Side-chain replacements in a nanobody modelled against a Rathayibacter ribonuclease domain

The nanobody covered a surface made mostly of loops, with small contributions from strands, on a ribonuclease domain-containing protein from Rathayibacter. This surface mixed basic and acidic side chains with tyrosines and histidines. All structures and effects described here are model-based predictions that have not been tested experimentally.

Target sequence, possibly one domain of the protein: MPERPTTLLERLDTTGEKFPNIRGGQTYDNRPEEGYMFLPTARSDGSPISYKEYDLYPKVPGQKRGLERLVTGDDGSAYYTSDHYHNFIQIRGEQ

Starting nanobody sequence: QVQLQESGGGSVQAGGSLTLSCAASGYLYFVEQFGWFRQAPGKENEGVAAIDTYDGETTYADSVKGRFTISRDNAKDTVYLRMNSLKPEDTAIYYCASARGGYEIFSGYNYWGQGTQVTVSS

The two are predicted to dock like this:
């Protein structure tokens, strides 16, 4: 896993800010879809988790958006995808 | 899943115009690009035009630049291909397609419509 997702997560934890001029901070729609990894819907206490997503790089003109995202839960969890939400690597779990 | 339905095909004289429509439905959250493709008899499928859902950037095949315009109505989840100055060489089945992500403009399309026939006669 590259360092850039962890760098963004640390920035969010300490300042609350995403990378400037890069898309991010919108709600991630976590639901069961064929071919996509379904993330946990509830905390250990049963309360629901809401997710936000962040691009890691700006869009390059003349190309489609890159595939890499950081996804953060309001339970403190964080996930990295390099393949456009099909698979995630867990950076950290519920805090 | 994504469903795509083309309409607006038909027959037209050379020099004429047609506008194709593509109604998109289903789970569109992950769609990052829409494209129009065409396949003429005996030829391979080729990309014609693409539009980015994030910033609206458009890309065209050289053979259609200046004649075709792709556009999108986000409120209706509809993509259009306005085709002007049509030539017999534009005769093909036209397909609407959607892509979830990737780096290449005319690759990685994973949902496709059934196609609509465009016939341009001299």
């Amino acid at each position: 896993m590259p360092e850039r997702p962890t760098t963004l997560l640390e920035r969010l934890d300490t300042t609350g800010e995403k990378f400037p001029n890069i898309r991010g901070g919108q709600t991630y729609d976590n639901r069961p879809e064929e071919g996509y990894m379904f993330l946990p819907t509830a905390r250990s206490d049963g309360s629901p988790i809401s997710y936000k997503e962040y691009d890691l790089y700006p869009k390059v003109p003349g190309q489609k958006r890159g595939l890499e995202r950081l996804v953060t839960g309001d339970d403190g969890s964080a996930y990295y995808t390099s393949d456009h939400y099909h698979n995630f690597i867990q950076i950290r779990g519920e805090q | 899943q994504v469903q795509l339905q083309e309409s607006g095909g038909g027959s037209v004289q050379a020099g004429g115009s047609l506008t194709l429509s593509c109604a998109a439905s289903g789970y569109l959250y992950f769609v990052e690009q829409f494209g129009w493709f065409r396949q003429a008899p005996g030829k391979e499928n080729e990309g014609v035009a693409a539009i980015d859902t994030y910033d609206g950037e458009t890309t065209y095949a050289d053979s259609v630049k200046g004649r075709f315009t792709i556009s999108r109505d986000n409120a209706k989840d509809t993509v259009y291909l306005r085709m002007n100055s049509l030539k017999p060489e534009d005769t093909a089945i036209y397909y609407c397609a959607s892509a979830r992500g990737g780096y290449e403009i005319f690759s990685g399309y994973n949902y496709w419509g059934q196609g609509t026939q465009v016939t341009v006669s001299s």

Residues are numbered sequentially along each chain, without an antibody numbering scheme. Each mutant was compared with the parent, meaning the best design up to that point. Replacements always refer to the nanobody.

The predicted affinity of the Glu32→Asn mutant came out behind that of the parent. In CDR1, Glu32 had formed salt bridges with target Arg65 and Arg69 and a hydrogen bond with target His84. The mutant could not be docked reliably, so its contacts are unknown, but a shorter, neutral amide would be a poor substitute for a carboxylate between two arginines.

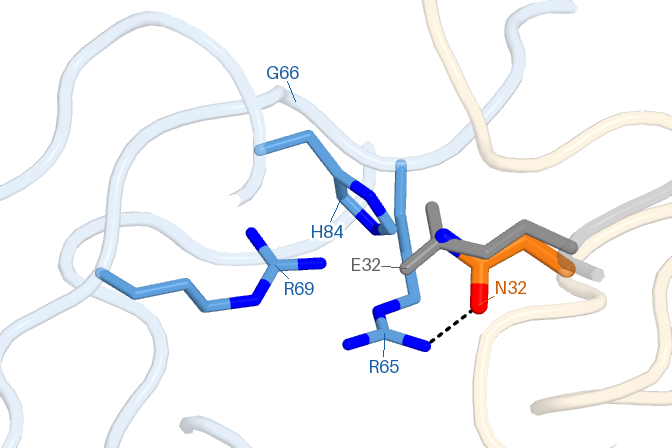
Glu32→Asn with target Arg65, Gly66, Arg69 and His84, showing the old side chain in gray, the new one in orange and target residues in blue. Throughout, dashed lines are the polar contacts of just the one model drawn; some don't hold up in repeat predictions, and the text doesn't count them.

The nanobody bearing Tyr29→Leu underperformed the parent in the predictions. This CDR1 tyrosine had lain against target Tyr28 and Asp29 and hydrogen-bonded to target Glu53 and the Thr27 backbone. The modelled placement of the mutant was uncertain. Leucine offers neither a flat ring nor a hydroxyl, and either loss may have mattered.

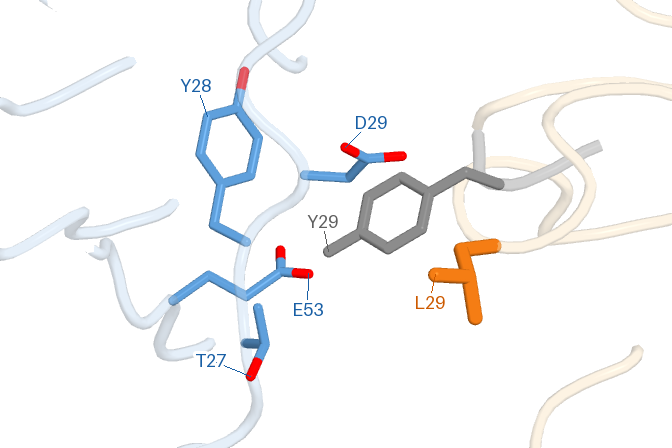
Tyr29→Leu with target Thr27, Tyr28, Asp29 and Glu53.

Introduced into CDR3, Ile105→Pro was a setback for predicted binding. Isoleucine had rested on target Gly62 and Gln63, whereas proline made no consistent contact, and nanobody Tyr27 also lost its packing on target Asp29. Proline restricts the backbone and has little reach, which may have kept it from the target loop.

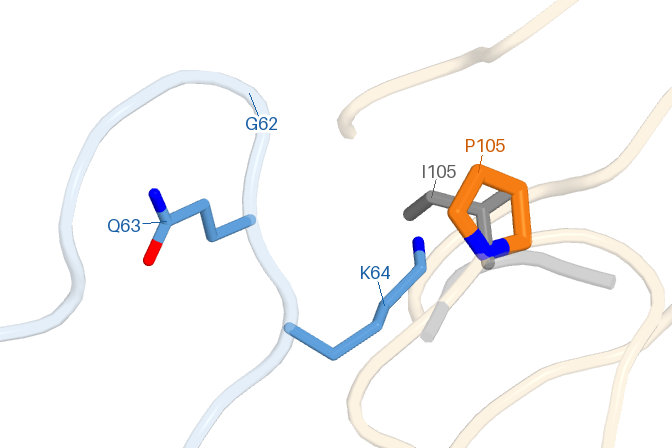
Ile105→Pro with target Gly62, Gln63 and Lys64.

When the nanobody took on Gln33→Asp, the result was a large improvement in predicted binding, and this mutant became the parent. The CDR1 glutamine had merely leaned on target Lys64, but aspartate formed a salt bridge with it. Nanobody Gly102 also gained a backbone-to-backbone hydrogen bond with target Gly66, although nanobody Glu32 stopped packing against target Arg65. Placing a negative charge beside the lysine was the likely source of the gain.

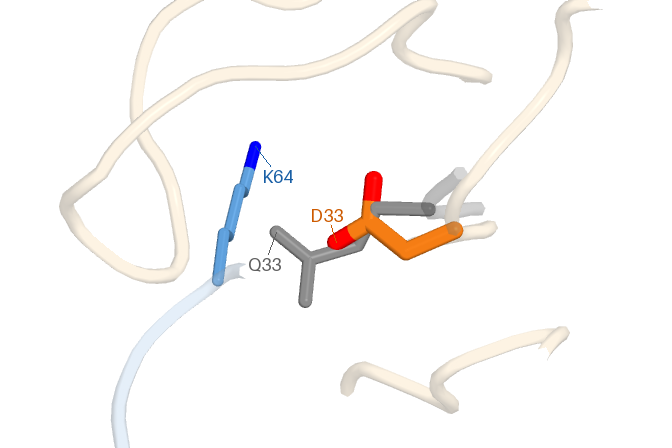
Gln33→Asp with target Lys64.

Carrying Tyr103→Arg, the nanobody was predicted to bind far more weakly than the parent. In CDR3, tyrosine had covered target Gly66 and Leu67 and hydrogen-bonded to the backbones of target Lys64 and Leu67. Arginine only grazed this segment, and the neighbouring Gly102 lost its bond to target Gly66. A positive charge may have been ill suited to a partly nonpolar patch beside a lysine and an arginine.

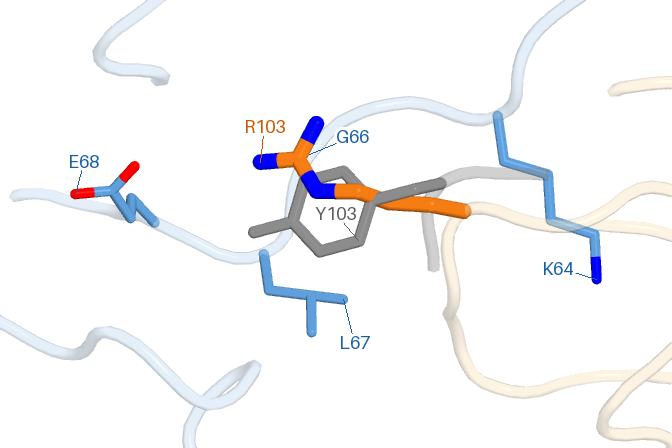
Tyr103→Arg with target Lys64, Gly66, Leu67 and Glu68.

The computed affinity of the Tyr27→Leu + Asp33→Thr + Tyr103→His mutant fell far behind the parent's. Leu27 in CDR1 still touched target Arg31 and Glu33 but no longer engaged target Asp29. Thr33 gave up the salt bridge to target Lys64, and His103 retained only its backbone bond to that lysine. New salt bridges from nanobody Asp52 and Asp55 to target Arg23 evidently did not compensate. The loss could not be assigned to one replacement.

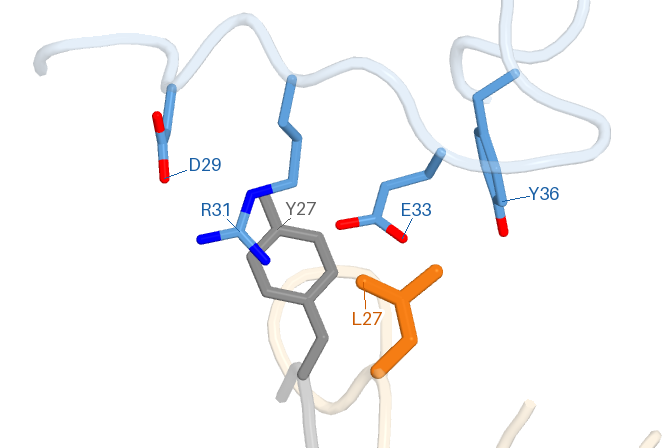
Tyr27→Leu with target Asp29, Arg31, Glu33 and Tyr36.

The nanobody bearing Gly101→Asp underperformed the parent by a wide predicted margin. The CDR3 glycine had only brushed the target, and aspartate approached target Asp83, His84 and His86 without forming a firm contact. Nanobody Gly102 lost its bond to target Gly66, and nanobody Phe30 left target Tyr28. In this parent, the added side chain may have disturbed the loop while gaining no partner.

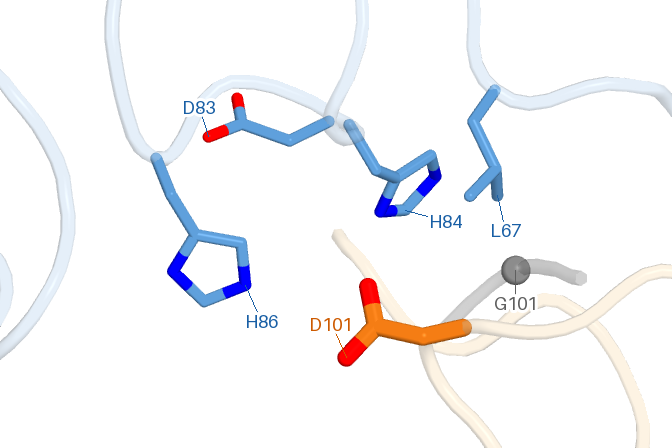
Gly101→Asp with target Leu67, Asp83, His84 and His86.

Arg100→Thr, also in CDR3, was an improvement for predicted binding and was carried forward. Arginine had packed against and hydrogen-bonded to target Tyr36. Threonine lost both interactions and kept only the bond from its backbone to target His84. The contacts therefore did not explain the gain, though removing a long, flexible cation near a largely basic surface may have helped.

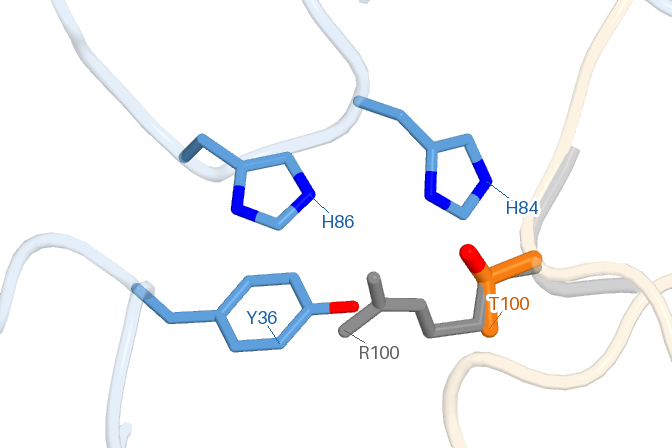
Arg100→Thr with target Tyr36, His84 and His86.

When the new parent took on Gly101→Asp, the result was essentially no change in predicted binding, and the replacement was not retained. Aspartate now hydrogen-bonded to target His84 and His86, and nanobody Thr100 bonded to target Tyr36. These gains were apparently offset as nanobody Phe30 left target His84 and nanobody Gly102 lost its bond to target Gly66. A replacement that had been costly beside Arg100 was thus tolerated beside Thr100.

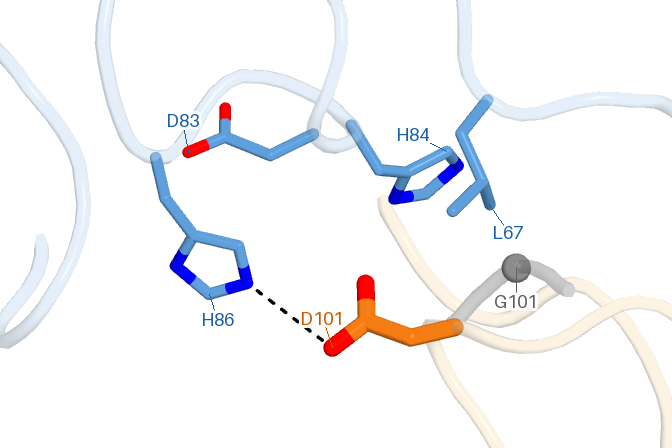
Gly101→Asp with target Leu67, Asp83, His84 and His86.

Carrying Tyr103→Arg alongside Thr100, the nanobody was probably a weaker binder than the parent, according to the model. Arginine preserved the backbone bond to target Lys64 but not the tyrosine's packing on target Gly66 and Leu67. Its poor showing in both backgrounds suggested that the side chain mattered here as well as the main chain.

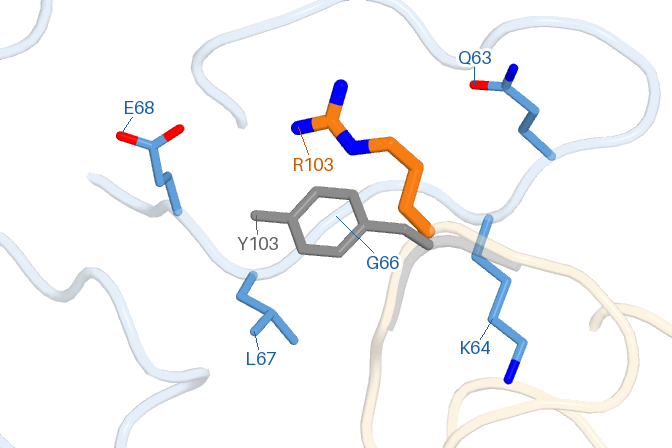
Tyr103→Arg with target Gln63, Lys64, Gly66, Leu67 and Glu68.

The predicted affinity of the Phe30→Tyr + Tyr54→Glu + Tyr109→His mutant came out far below the parent's. Phe30 in CDR1 had nestled among target Tyr28, Tyr36, His84 and Tyr85. Tyr54 in CDR2 had lain against target Arg23, Lys59 and Arg65, while Tyr109 in CDR3 had scarcely reached target Lys64. No dependable model of the complex emerged. A hydroxyl crowding the aromatic cluster or the loss of the ring at position 54 could have contributed, but neither was examined alone.

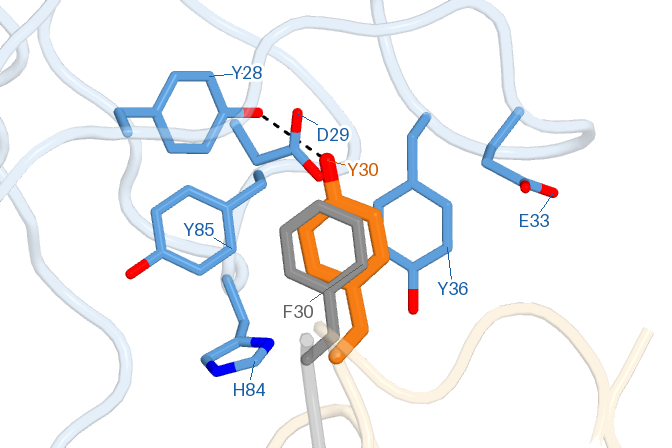
Phe30→Tyr with target Tyr28, Asp29, Glu33, Tyr36, His84 and Tyr85.

The nanobody bearing Gly101→Asp + Tyr103→Met + Ile105→Tyr outperformed the parent in the predictions, and all three replacements were kept. Asp101 hydrogen-bonded to target His84 and His86. Met103 maintained the backbone bond to target Lys64 and the packing on Gly66, though not on Leu67. Tyr105 covered target Gly62, Gln63 and Lys64, as isoleucine had, and added a hydrogen bond to target Lys59. Framework Gln1 also gained a bond to target Glu34. Since Gly101→Asp alone had been neutral, the gain probably required one or both of the other replacements.

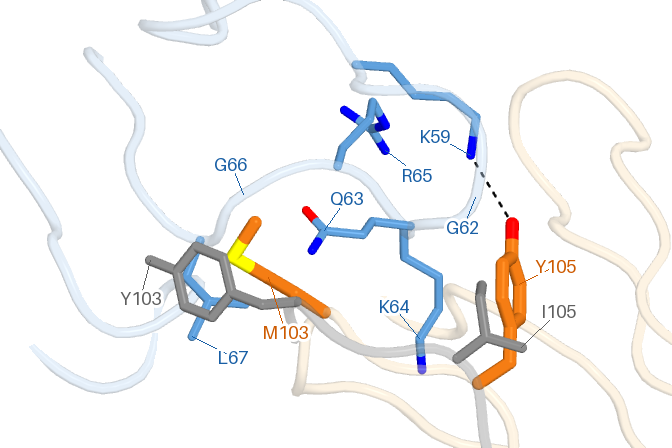
Tyr103→Met + Ile105→Tyr with target Lys59, Gly62, Gln63, Lys64, Arg65, Gly66 and Leu67.

Introduced together, Tyr27→Phe + Phe30→Leu + Tyr105→Lys were a major setback for predicted binding. Phe27 lost the tyrosine's contacts with target Asp29, and Leu30 no longer reached target Tyr28. Lys105 touched only target Gly62, giving up the bond to target Lys59 and bringing a positive charge near that lysine. Nanobody Glu32 also lost its salt bridge to target Arg65. With both CDR1 and CDR3 affected, no single cause stood out.

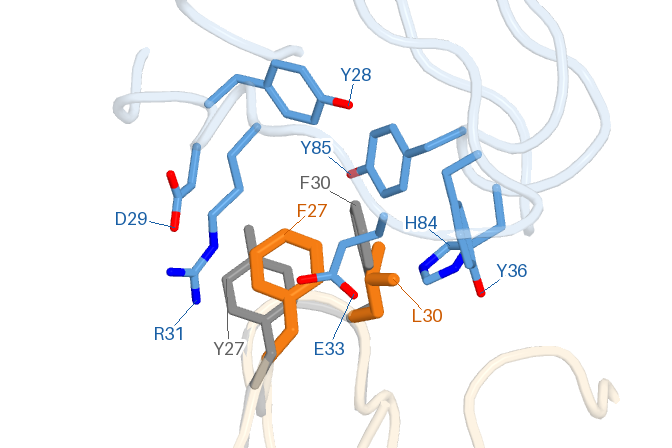
Tyr27→Phe + Phe30→Leu with target Tyr28, Asp29, Arg31, Glu33, Tyr36, His84 and Tyr85.

When the nanobody took on Phe30→Ile, the result was a loss in predicted binding. Phenylalanine had contacted target Tyr28, Tyr36 and Tyr85, whereas isoleucine reached only Tyr36. Nanobody Tyr29 picked up contact with target Tyr85, but nanobody Glu32 lost its salt bridge to target Arg69. Hydrophobicity alone seemed insufficient, perhaps because a broad ring was needed to span the tyrosines.

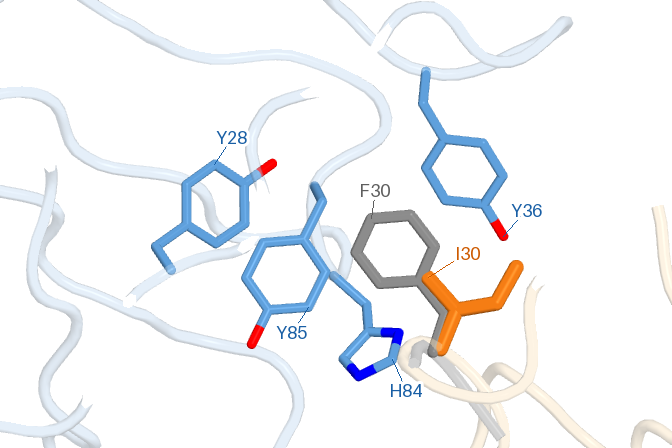
Phe30→Ile with target Tyr28, Tyr36, His84 and Tyr85.

Carrying Tyr27→Lys + Glu57→Asp + Met103→Val, the nanobody was expected to be a much weaker binder than the parent. Lys27 touched only target Glu33, abandoning Asp29 and Arg31. Asp57 in CDR2 kept the salt bridge to target Lys59 and the bond to the Gly62 backbone, but no longer packed against Lys59 or Pro61. Val103 shifted from target Gly66 to Leu67 and lost the backbone bond to Lys64. Each position gave up contacts, so any of them could have contributed.

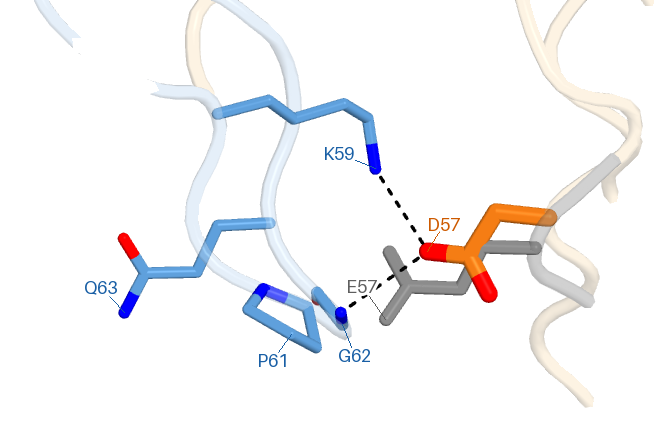
Glu57→Asp with target Lys59, Pro61, Gly62 and Gln63.

The modelled affinity of the Asp55→Glu mutant trailed the parent's by a large margin. In CDR2, aspartate had lain against target Lys59 and formed a salt bridge with it. Glutamate carried the same charge yet held no lasting contact, and nanobody Glu57 also stopped packing on that lysine. One extra methylene apparently put the carboxylate out of position.

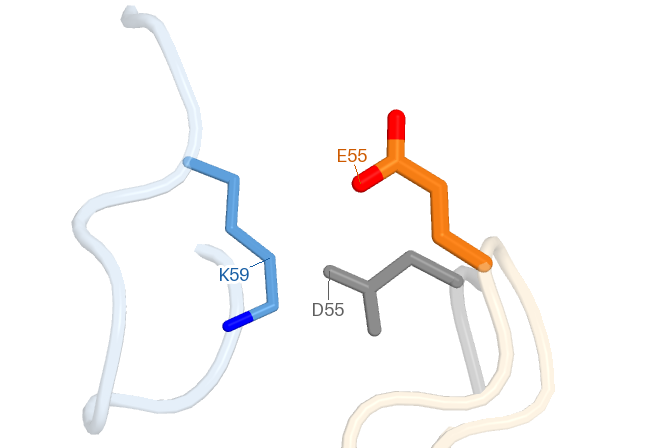
Asp55→Glu with target Lys59.

The nanobody bearing Tyr105→Trp underperformed the parent in predicted binding. Tryptophan stayed against target Lys64 and hydrogen-bonded to the target's Gly62 backbone, but lost the bond to Lys59 and the packing on Gly62 and Gln63. Nanobody Met103 also lost its backbone bond to target Lys64. The bulkier ring, lacking a hydroxyl, seemed to fit this loop less well.

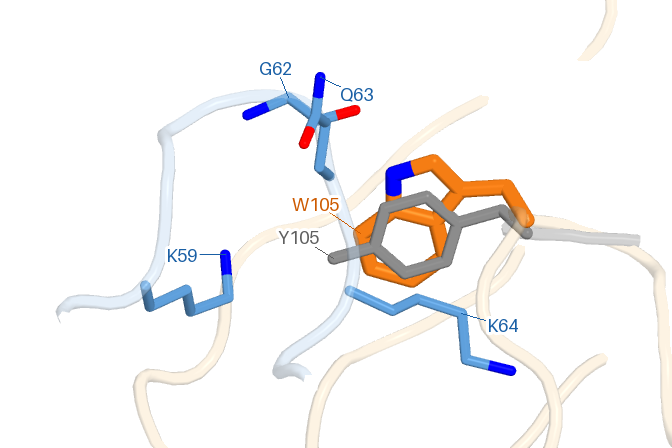
Tyr105→Trp with target Lys59, Gly62, Gln63 and Lys64.

Introduced alone, Tyr27→Phe was a neutral change for predicted binding, and the parent was retained. Phenylalanine lost the hydrogen bonds to target Asp29 but still lay across target Asp29, Arg31 and Glu33. The hydroxyl therefore appeared dispensable, and its removal alone was unlikely to explain the earlier decline with Tyr27→Phe + Phe30→Leu + Tyr105→Lys.

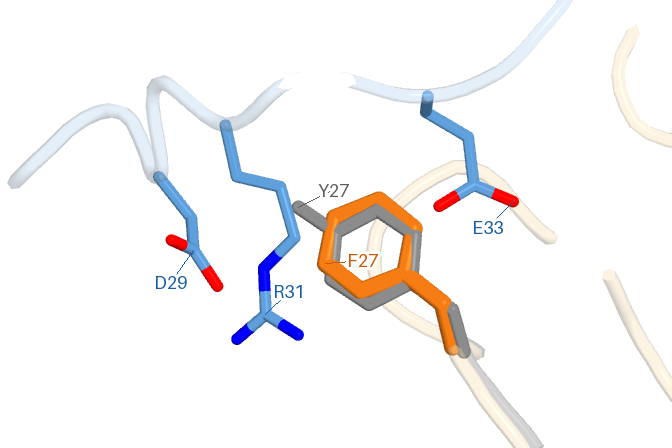
Tyr27→Phe with target Asp29, Arg31 and Glu33.

The best design overall carried Gln33→Asp + Arg100→Thr + Gly101→Asp + Tyr103→Met + Ile105→Tyr. It was predicted to bind far better than the starting nanobody, and its interface was modelled with confidence.

Final nanobody sequence: QVQLQESGGGSVQAGGSLTLSCAASGYLYFVEDFGWFRQAPGKENEGVAAIDTYDGETTYADSVKGRFTISRDNAKDTVYLRMNSLKPEDTAIYYCASATDGMEYFSGYNYWGQGTQVTVSS

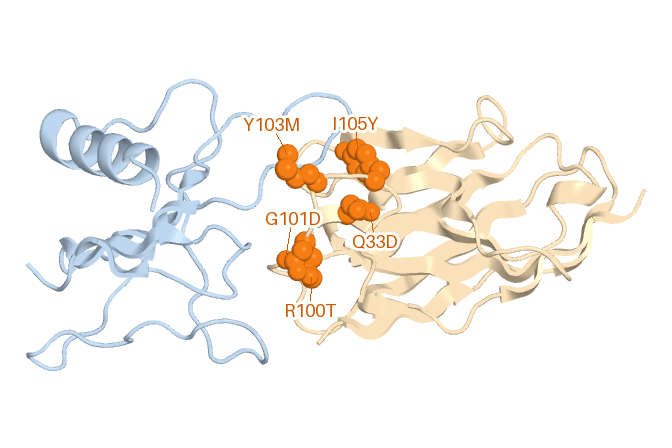
The final complex, with the target in pale blue, the nanobody in pale orange and side chains that differ from the start as orange spheres.

Overall, the predictions favored well-placed acidic side chains against the target's basic residues. Nanobody Glu32 paired with target Arg65 and Arg69, nanobody Asp33 with target Lys64, and nanobody Asp52, Asp55 and Glu57 with target Lys59. Length mattered as well as charge, since glutamate could not stand in for Asp55. In CDR1, the predictions also favored rings: tyrosine at position 29, phenylalanine at 30 among the target's tyrosines, and either at 27.

In CDR3, the preferred arrangement had threonine at position 100, an uncharged residue such as tyrosine or methionine at 103 over target Gly66, and tyrosine at 105 reaching target Lys59, although Met103 and Tyr105 were only introduced together. Aspartate at 101 engaged target His84 and His86, but was tolerated only after Arg100 had been replaced. The predictions argued against arginine at nanobody positions 100 and 103, proline or tryptophan at 105, aliphatic side chains at 29 and 30, and removal of the negative charge at 32 or 33.